A serine at the start of a helix, flanked by an aspartate and an isoleucine, marks this site on a carrier domain-containing protein from Bacillaceae. The binder is an antibody Fv. All structures and binding effects described here come from computation, and none is measured.

Target: MTKKEAMDAIYTILEHELKLPTLEQFHQDARMNEDLALDSIMILQLLLELEMKYGVAIPDEHIDIKAFYTVGALAAFVADKQEEPLYD

Starting design: VH: QVHLQQSGAELLRPGTSVKMSCKASGYTFRYAIVGWTKQRPGHGLEWIGDILPNVGIANYNEKFKGKATLTADKSSSTAYMQFSSLTSEDSAIYYCARIVFSVEDYSFTYYWGQGTSVTVSS VL: DIILTQDELSNPVTSGESVSISCRSSKSLQSYSYGSLLNWFLQRPGQSPQLLIYLASNRSSGVSDRFSGSGSGTDFTLEISRVKAEDVGVYYCQQLQFYQRTFGGGTKLEIK

Folding the sequences together gives this model.
Amino acid sequence: MTKKEAMDAIYTILEHELKLPTLEQFHQDARMNEDLALDSIMILQLLLELEMKYGVAIPDEHIDIKAFYTVGALAAFVADKQEEPLYD
Amino acid sequence: QVHLQQSGAELLRPGTSVKMSCKASGYTFRYAIVGWTKQRPGHGLEWIGDILPNVGIANYNEKFKGKATLTADKSSSTAYMQFSSLTSEDSAIYYCARIVFSVEDYSFTYYWGQGTSVTVSS
Amino acid sequence: DIILTQDELSNPVTSGESVSISCRSSKSLQSYSYGSLLNWFLQRPGQSPQLLIYLASNRSSGVSDRFSGSGSGTDFTLEISRVKAEDVGVYYCQQLQFYQRTFGGGTKLEIK
Repeated sequence: MTKKEAMDAIYTILEHELKLPTLEQFHQDARMNEDLALDSIMILQLLLELEMKYGVAIPDEHIDIKAFYTVGALAAFVADKQEEPLYD
Repeated sequence: QVHLQQSGAELLRPGTSVKMSCKASGYTFRYAIVGWTKQRPGHGLEWIGDILPNVGIANYNEKFKGKATLTADKSSSTAYMQFSSLTSEDSAIYYCARIVFSVEDYSFTYYWGQGTSVTVSS
Repeated sequence: DIILTQDELSNPVTSGESVSISCRSSKSLQSYSYGSLLNWFLQRPGQSPQLLIYLASNRSSGVSDRFSGSGSGTDFTLEISRVKAEDVGVYYCQQLQFYQRTFGGGTKLEIK
């Protein structure tokens, strides 16, 4: 998917599944923890929703922590990693 | 097969700090969370916070922000919780739990450690 | 904040009977993809908690079919059929809503 499509998918999951009260602050520079108040189970659910609904699988080894800093960074990471084969 | 081994009992003075460990064996860290729970004698379970070790993100119950610090070391499969400024109200059993989600059948599995007893002398 | 309320059982339960344990949430726990974000745990005396039911109605691996969960949104029930001595303990519901991982206050099950 494109970065724009990844942004839309992330927003949809945050709105409908996580029901975040902070979504008025949603934009590509929004900080996942500091601005949107996402926690570790919310991140887990977001990753699982991306895999199950959008066919995106994010490897759990060698993940760059910076990909989780902002919404835009995560969307870019998701868009880029969707095309790579998963390792066993 | 999944086993969580927590560090041993602690006897501590007020105003000091403690760091507890929770070592996992028999599993991978893919989409795994380590959660921490407090149980005072005669009380129910109280969630402290959890950490996603593969990305290092930790989240806390507001009551424990500034009190608890959660960390993880992926290379040793060990999660840690540090409590600061101990008081007698911190005397409790502290459990770690690993939450595993299977993408194949959407099942949740919880593996609990045996608990770490903390006693803060008054 | 989400508050989970669990009622006390008024009387000890006779072995072999059925019992229902309630959990009520102050806000909806409904998710679009996973149903309701509610778990049930049993803590037997002197033991760590054990997951019984996840996402309101799914039995955890190895849990007896005597346990079943039901409900959605704000009202949830754990049913225990043919109660046995090994079922004695405290039952907790837990919500997974996204700012808190709240446990209910617990419901103690006693036999006789």

That serine is S40. Its helix presents I41, L44 and L48, with the acidic D39, E49, E51 and D60 nearby. Binder residues are labelled VH or VL and numbered sequentially along each chain; unlabelled residues are the target's. Each trial is compared with the template, the best design so far.

## Trial 1: VH Y106D, VL L37V

VH Y106 in CDR-H3 rests against M52, and VL L37 in CDR-L1 grazes Q45. The variant is inferior by the score and yields no reliable pose. Trading an aromatic ring for a carboxylate near an acidic surface may be costly, but the two replacements cannot be separated.

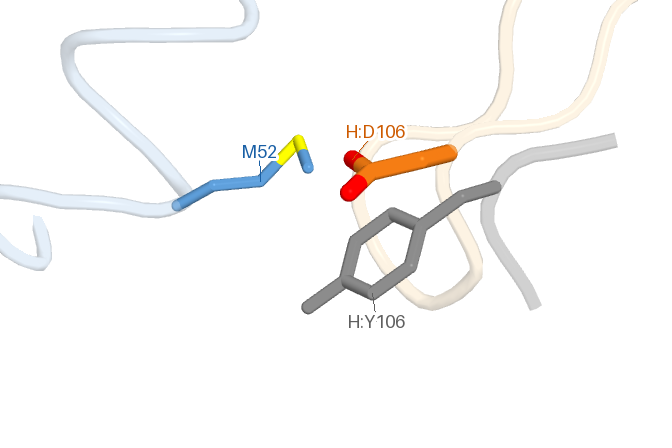
VH Y106D near M52, overlaid on the template's pose, with the old side chain gray, the new one orange and target residues blue. Each close-up shows one of several predicted models, with close polar atoms joined by dashes; some don't hold up in repeat predictions, and the text doesn't count them.

## Trial 2: VH D50Y

VH D50 in CDR-H2 hydrogen-bonds to S40 and lies against I41. By the score, tyrosine is inferior. The complex cannot be placed with confidence; a large ring plausibly crowds the start of the helix.

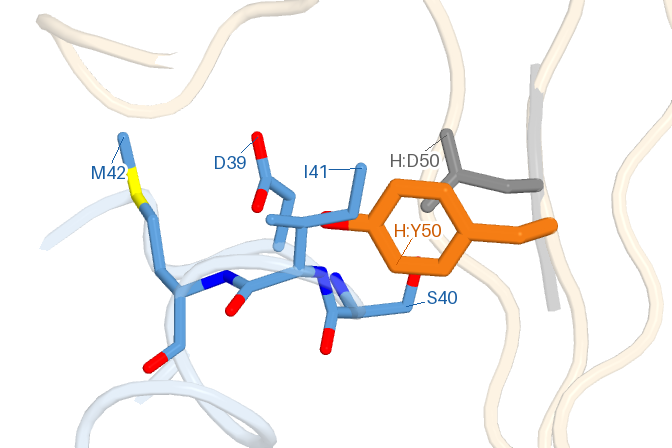
VH D50Y overlaid on the template's pose, with D39, S40, I41 and M42.

## Trial 3: VH D50N, VL S33D

VH D50 again starts at S40 and I41, while VL S33 in CDR-L1 hydrogen-bonds to E17 and E49. This pair is inferior, again without a dependable pose. An aspartate facing two glutamates could be repelled, though the VH replacement may also contribute.

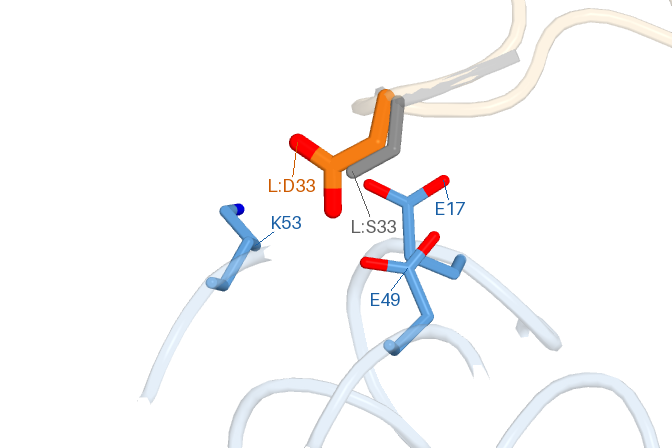
VL S33D overlaid on the template's pose, with E17, E49 and K53.

## Trial 4: VH G56V

VH G56 in CDR-H2 only brushes I65. The score is essentially unchanged, and the template stays. Valine also just brushes I65, so its added bulk apparently finds little to grip.

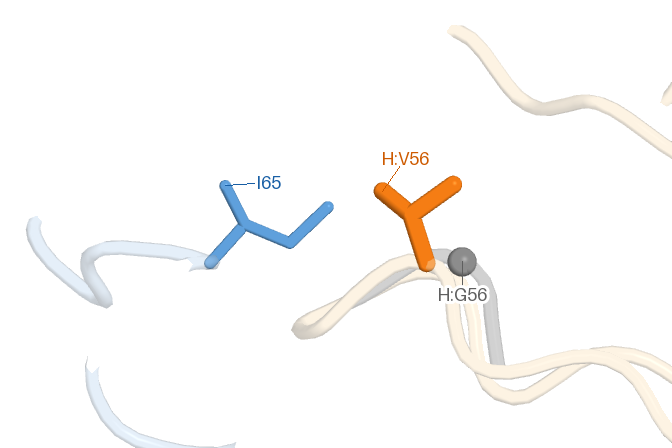
VH G56V beside I65.

## Trial 5: VH I57F

VH I57 in CDR-H2 packs against F68. Phenylalanine is superior by the score and enters the template. Its ring leaves F68 and spreads over N33, D39, S40, I43 and I65. A broad, flat side chain seems to cover the surface around the serine more fully.

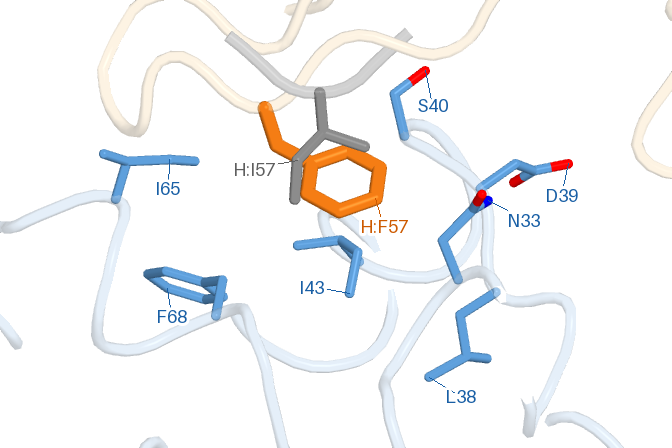
VH I57F among N33, D39, S40, I43, I65 and F68.

## Trial 6: VH R30T/F57L

VH R30 in CDR-H1 now binds the I58 backbone and forms a salt bridge with D60; VH F57 covers the patch around S40. The result is inferior, and no trustworthy pose emerges. Losing the charge, the ring or both could be responsible.

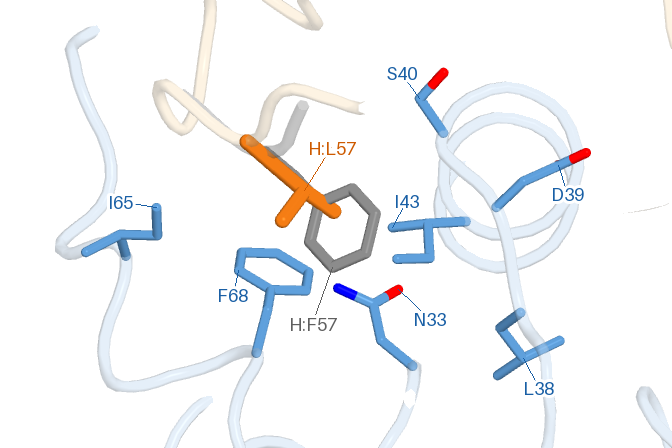
VH F57L with N33, D39, S40, I43, I65 and F68.

## Trial 7: VH N54V/F101M

VH N54 in CDR-H2 hardly reaches I63, and VH F101 in CDR-H3 lies on Q45 and L48. Together the replacements are superior by the score, and both are carried forward. VH V54 packs against I63, while VH M101 keeps Q45 but gives up L48. The nonpolar match with I63 is an appealing explanation, although neither replacement is tested alone.

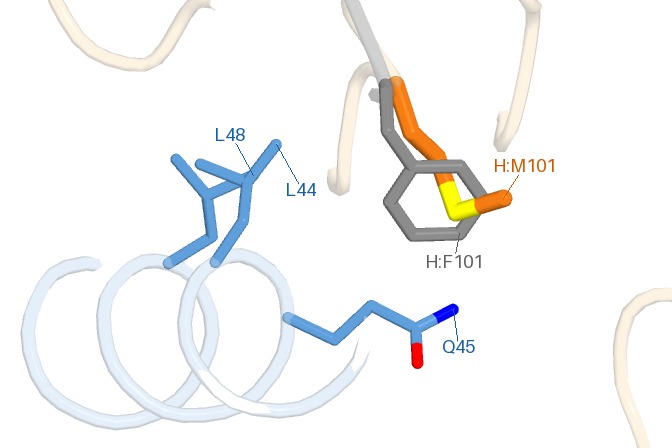
VH F101M beside L44, Q45 and L48.

## Trial 8: VL Y32T/R101Y

VL Y32 in CDR-L1 leans on L18 and K19. VL R101 in CDR-L3 forms a salt bridge with D39 and touches I41. By the score, the variant is far inferior. Threonine retains only K19; the new tyrosine contacts D39 and I41 and hydrogen-bonds to D39 and the I41 backbone. These neutral bonds may not make up for losing both the charge pair and the L18 contact.

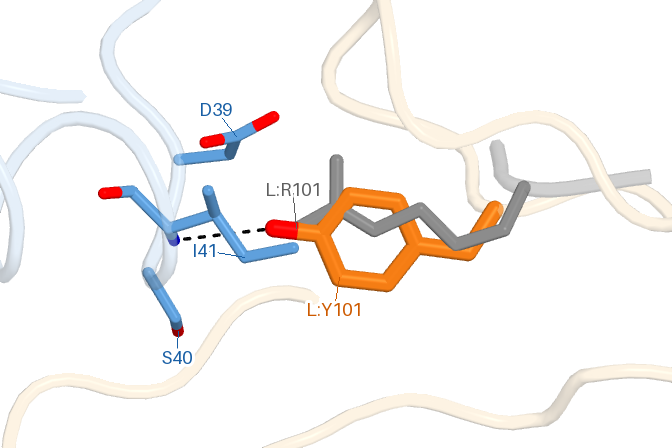
VL R101Y beside D39, S40 and I41.

## Trial 9: VH I33V, VL Y32T

VH I33 in CDR-H1 sits over S40, I41 and L44, and VL Y32 over L18 and K19. The variant is level with the template and is not adopted. Valine keeps the same partners, threonine holds L18, and VH N59 gains a hydrogen bond to the S40 backbone. VL Y32T is tolerated here, suggesting that the previous drop involves VL R101Y or that particular combination.

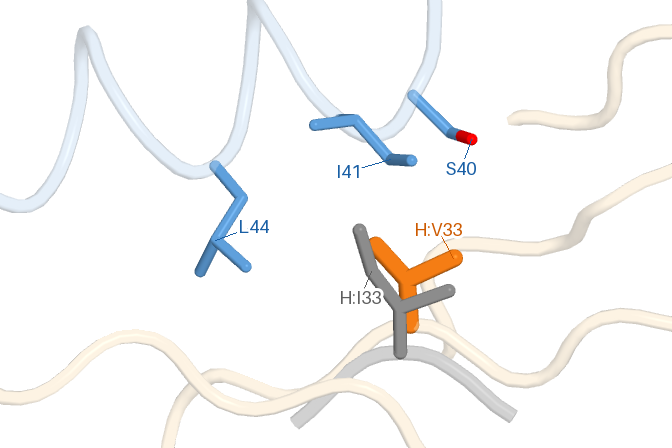
VH I33V over S40, I41 and L44.

## Trial 10: VH V55I, VL F98L

VH V55 in CDR-H2 nestles against I63, I65 and F68, while VL F98 in CDR-L3 skims D39. The score places this pair as inferior. Isoleucine loses I65, leucine only skims A37 and D39, and VL Y99 leaves D39. Other packing is gained, so the contacts give no clear cause.

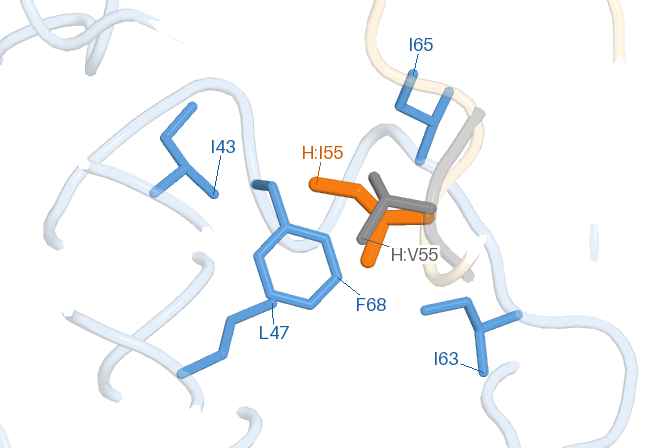
VH V55I among I43, L47, I63, I65 and F68.

## Trial 11: VH I33V/I99L, VL R101Y

VH I33 covers S40, I41 and L44, VH I99 in CDR-H3 has no stable contact, and VL R101 engages D39 and I41. The combination is inferior by the score. Valine loses I41, which leucine scarcely reaches, and tyrosine keeps only I41. VH F57 also shifts from N33 and D39 toward F68. A looser hold around D39 may contribute.

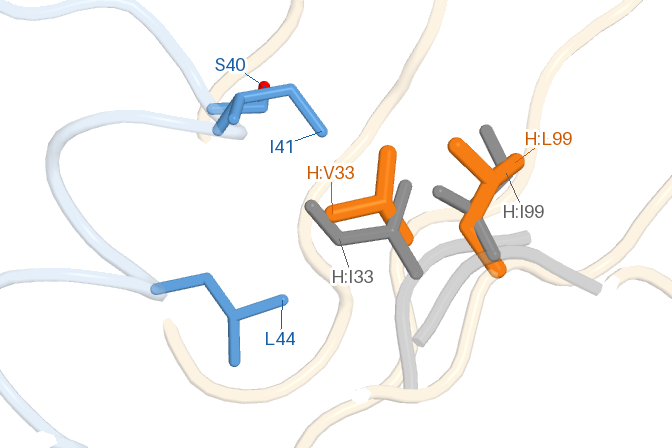
VH I33V/I99L with S40, I41 and L44.

## Trial 12: VH V55I, VL S31Q/R101Y

VH V55 contacts I63, I65 and F68, VL S31 in CDR-L1 grazes K19, and VL R101 engages D39 and I41. The score barely moves, so the template stands. Isoleucine meets I43 and F68, glutamine finds no lasting partner, and tyrosine merely brushes I41. The D39 salt bridge thus appears dispensable in this setting, perhaps offset by new contacts from VL Y99 to A37 and VL Y34 to E17.

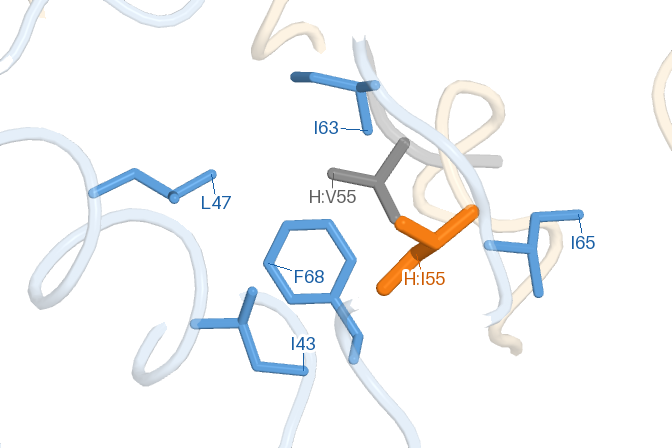
VH V55I with I43, L47, I63, I65 and F68.

## Trial 13: VH Y31R/I33V, VL Y99S

VH Y31 in CDR-H1 packs on L44 and L48 and hydrogen-bonds to E51. VH I33 covers S40, I41 and L44, and VL Y99 in CDR-L3 rests on D39. This variant is far superior by the score and becomes the template.

Arginine forms salt bridges with E51 and D60 and a hydrogen bond to the I58 backbone. Valine keeps its partners, and serine binds the A37 backbone. Nearby, VH R30 picks up the D60 backbone and VH N59 the S40 backbone, while VH D50 releases S40. A long cationic side chain between two carboxylates is a plausible source of gain, though this trial alone cannot assign credit.

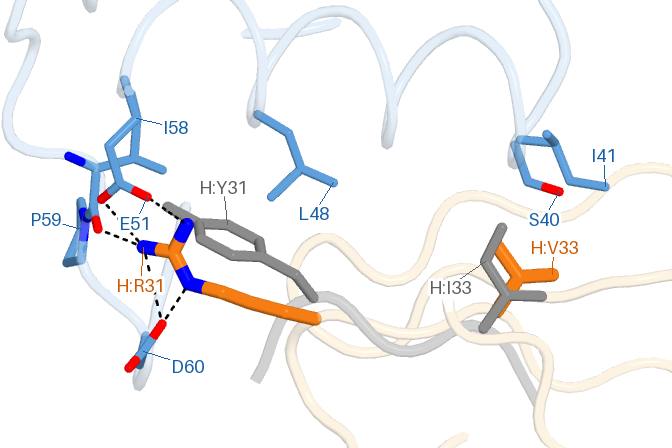
VH Y31R/I33V with S40, I41, L48, E51, I58 and D60.

## Trial 14: VH R31Y/V103L, VL S99A

VH R31 links E51, D60 and the I58 backbone. VH V103 in CDR-H3 contacts L48, E49 and M52, and VL S99 binds the A37 backbone. The three replacements prove inferior. Tyrosine returns to L44, L48 and E51, leucine keeps valine's partners, and alanine rests on D39. The lost salt bridges and backbone bonds are the likely cost.

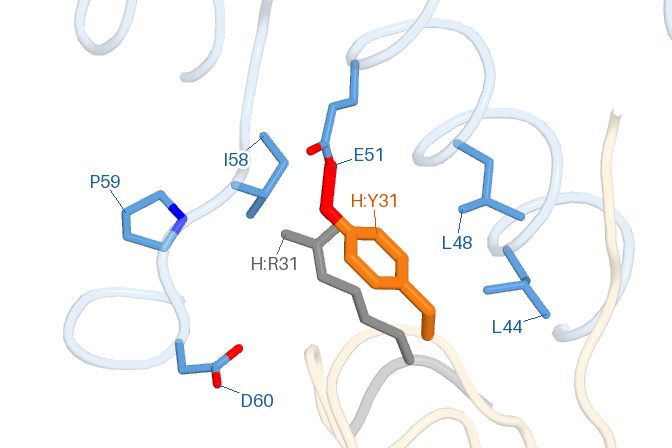
VH R31Y with L44, L48, E51, I58 and D60.

## Trial 15: VH R31Y/V103L

VH R31 and VH V103 start from the same contacts, with VL S99 left in place. By the score this too is inferior. Tyrosine lies on L44, L47 and L48, and leucine on L48 and M52. Keeping the serine is evidently not enough to restore the template's standing.

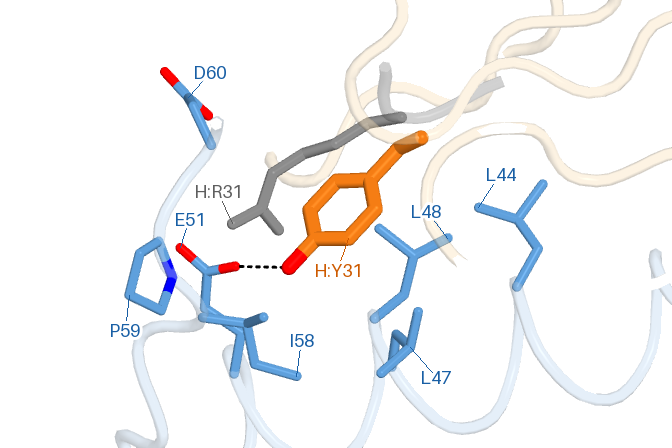
VH R31Y with L44, L47, L48, E51 and D60.

## Trial 16: VH R31Y

Only VH R31, the partner of E51, D60 and the I58 backbone, is replaced. Tyrosine is inferior by the score. It scarcely meets L44, and VH R30 taking over D60 and the I58 backbone does not compensate. This isolates a preference for arginine, probably because it can pair with both acids at once.

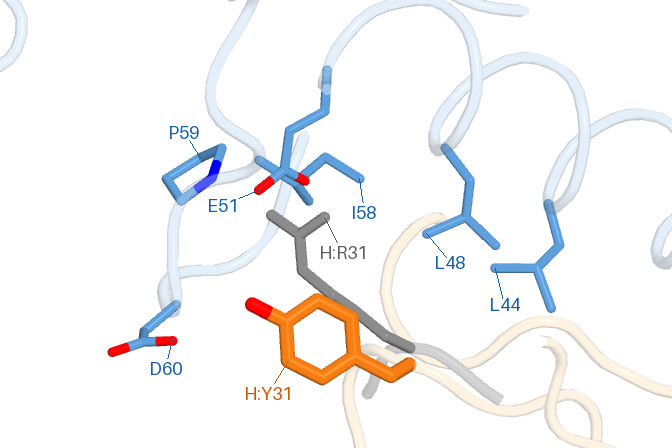
VH R31Y with L44, L48, E51, I58 and D60.

## Trial 17: VH N59W/M101Q, VL Q30D

VH N59 in CDR-H2 touches D39 and binds the S40 backbone. VH M101 packs against L44 and Q45, and VL Q30 in CDR-L1 brushes K19. The variant is far inferior by the score. Tryptophan binds the L38 backbone and covers D39, S40 and I43, while VH F57 loses N33 and D39. Glutamine only grazes the helix, and aspartate has no steady partner. Competition between the two rings and weaker helix packing may both matter.

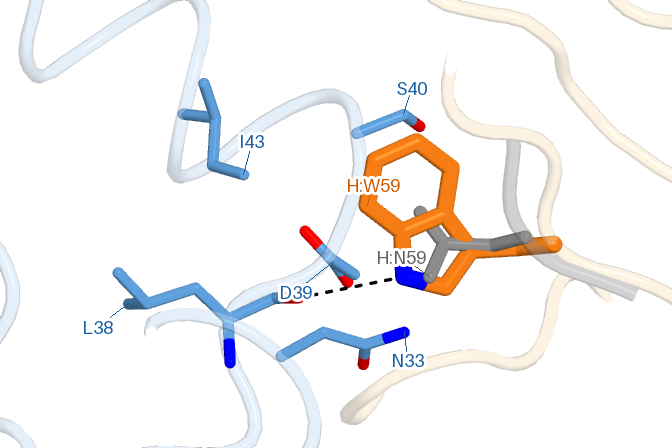
VH N59W among N33, L38, D39, S40 and I43.

## What the target favors

The best design comes from trial 13 and carries VH Y31R/I33V/N54V/I57F/F101M and VL Y99S. It is far superior to the start by the score, with a confidently predicted interface.

Final design: VH: QVHLQQSGAELLRPGTSVKMSCKASGYTFRRAVVGWTKQRPGHGLEWIGDILPVVGFANYNEKFKGKATLTADKSSSTAYMQFSSLTSEDSAIYYCARIVMSVEDYSFTYYWGQGTSVTVSS VL: DIILTQDELSNPVTSGESVSISCRSSKSLQSYSYGSLLNWFLQRPGQSPQLLIYLASNRSSGVSDRFSGSGSGTDFTLEISRVKAEDVGVYYCQQLQFSQRTFGGGTKLEIK

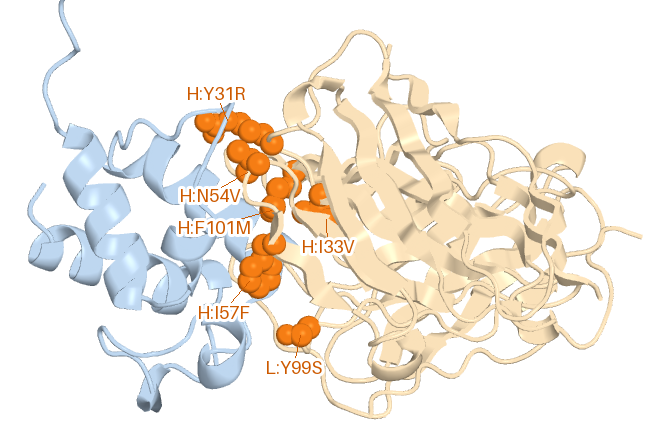
The final complex, with the target pale blue, the binder pale orange and side chains that differ from the start as orange spheres.

The predictions favor arginine at VH 31, between E51 and D60, and a phenylalanine ring at VH 57, beside D39, S40 and I43. Single replacements support both choices.

With less direct evidence, they favor nonpolar side chains along the helix and the neighbouring hydrophobic patch: VH V33 on I41 and L44, VH M101 on L44 and Q45, VH V103 on L48 and M52, and VH V54 and V55 on I63, I65 and F68. Polar contacts complete the modelled interface, with VH R30, VH N59 and VL S99 binding the backbone at D60, S40 and A37. VL R101 pairs with D39; tyrosine there is at best neutral in the combinations tried.

The predictions disfavor tyrosine at VH 31 or VH 50. Tryptophan at VH 59, glutamine at VH 101 and new aspartates facing this acidic surface also look unpromising, though each appears only alongside other replacements.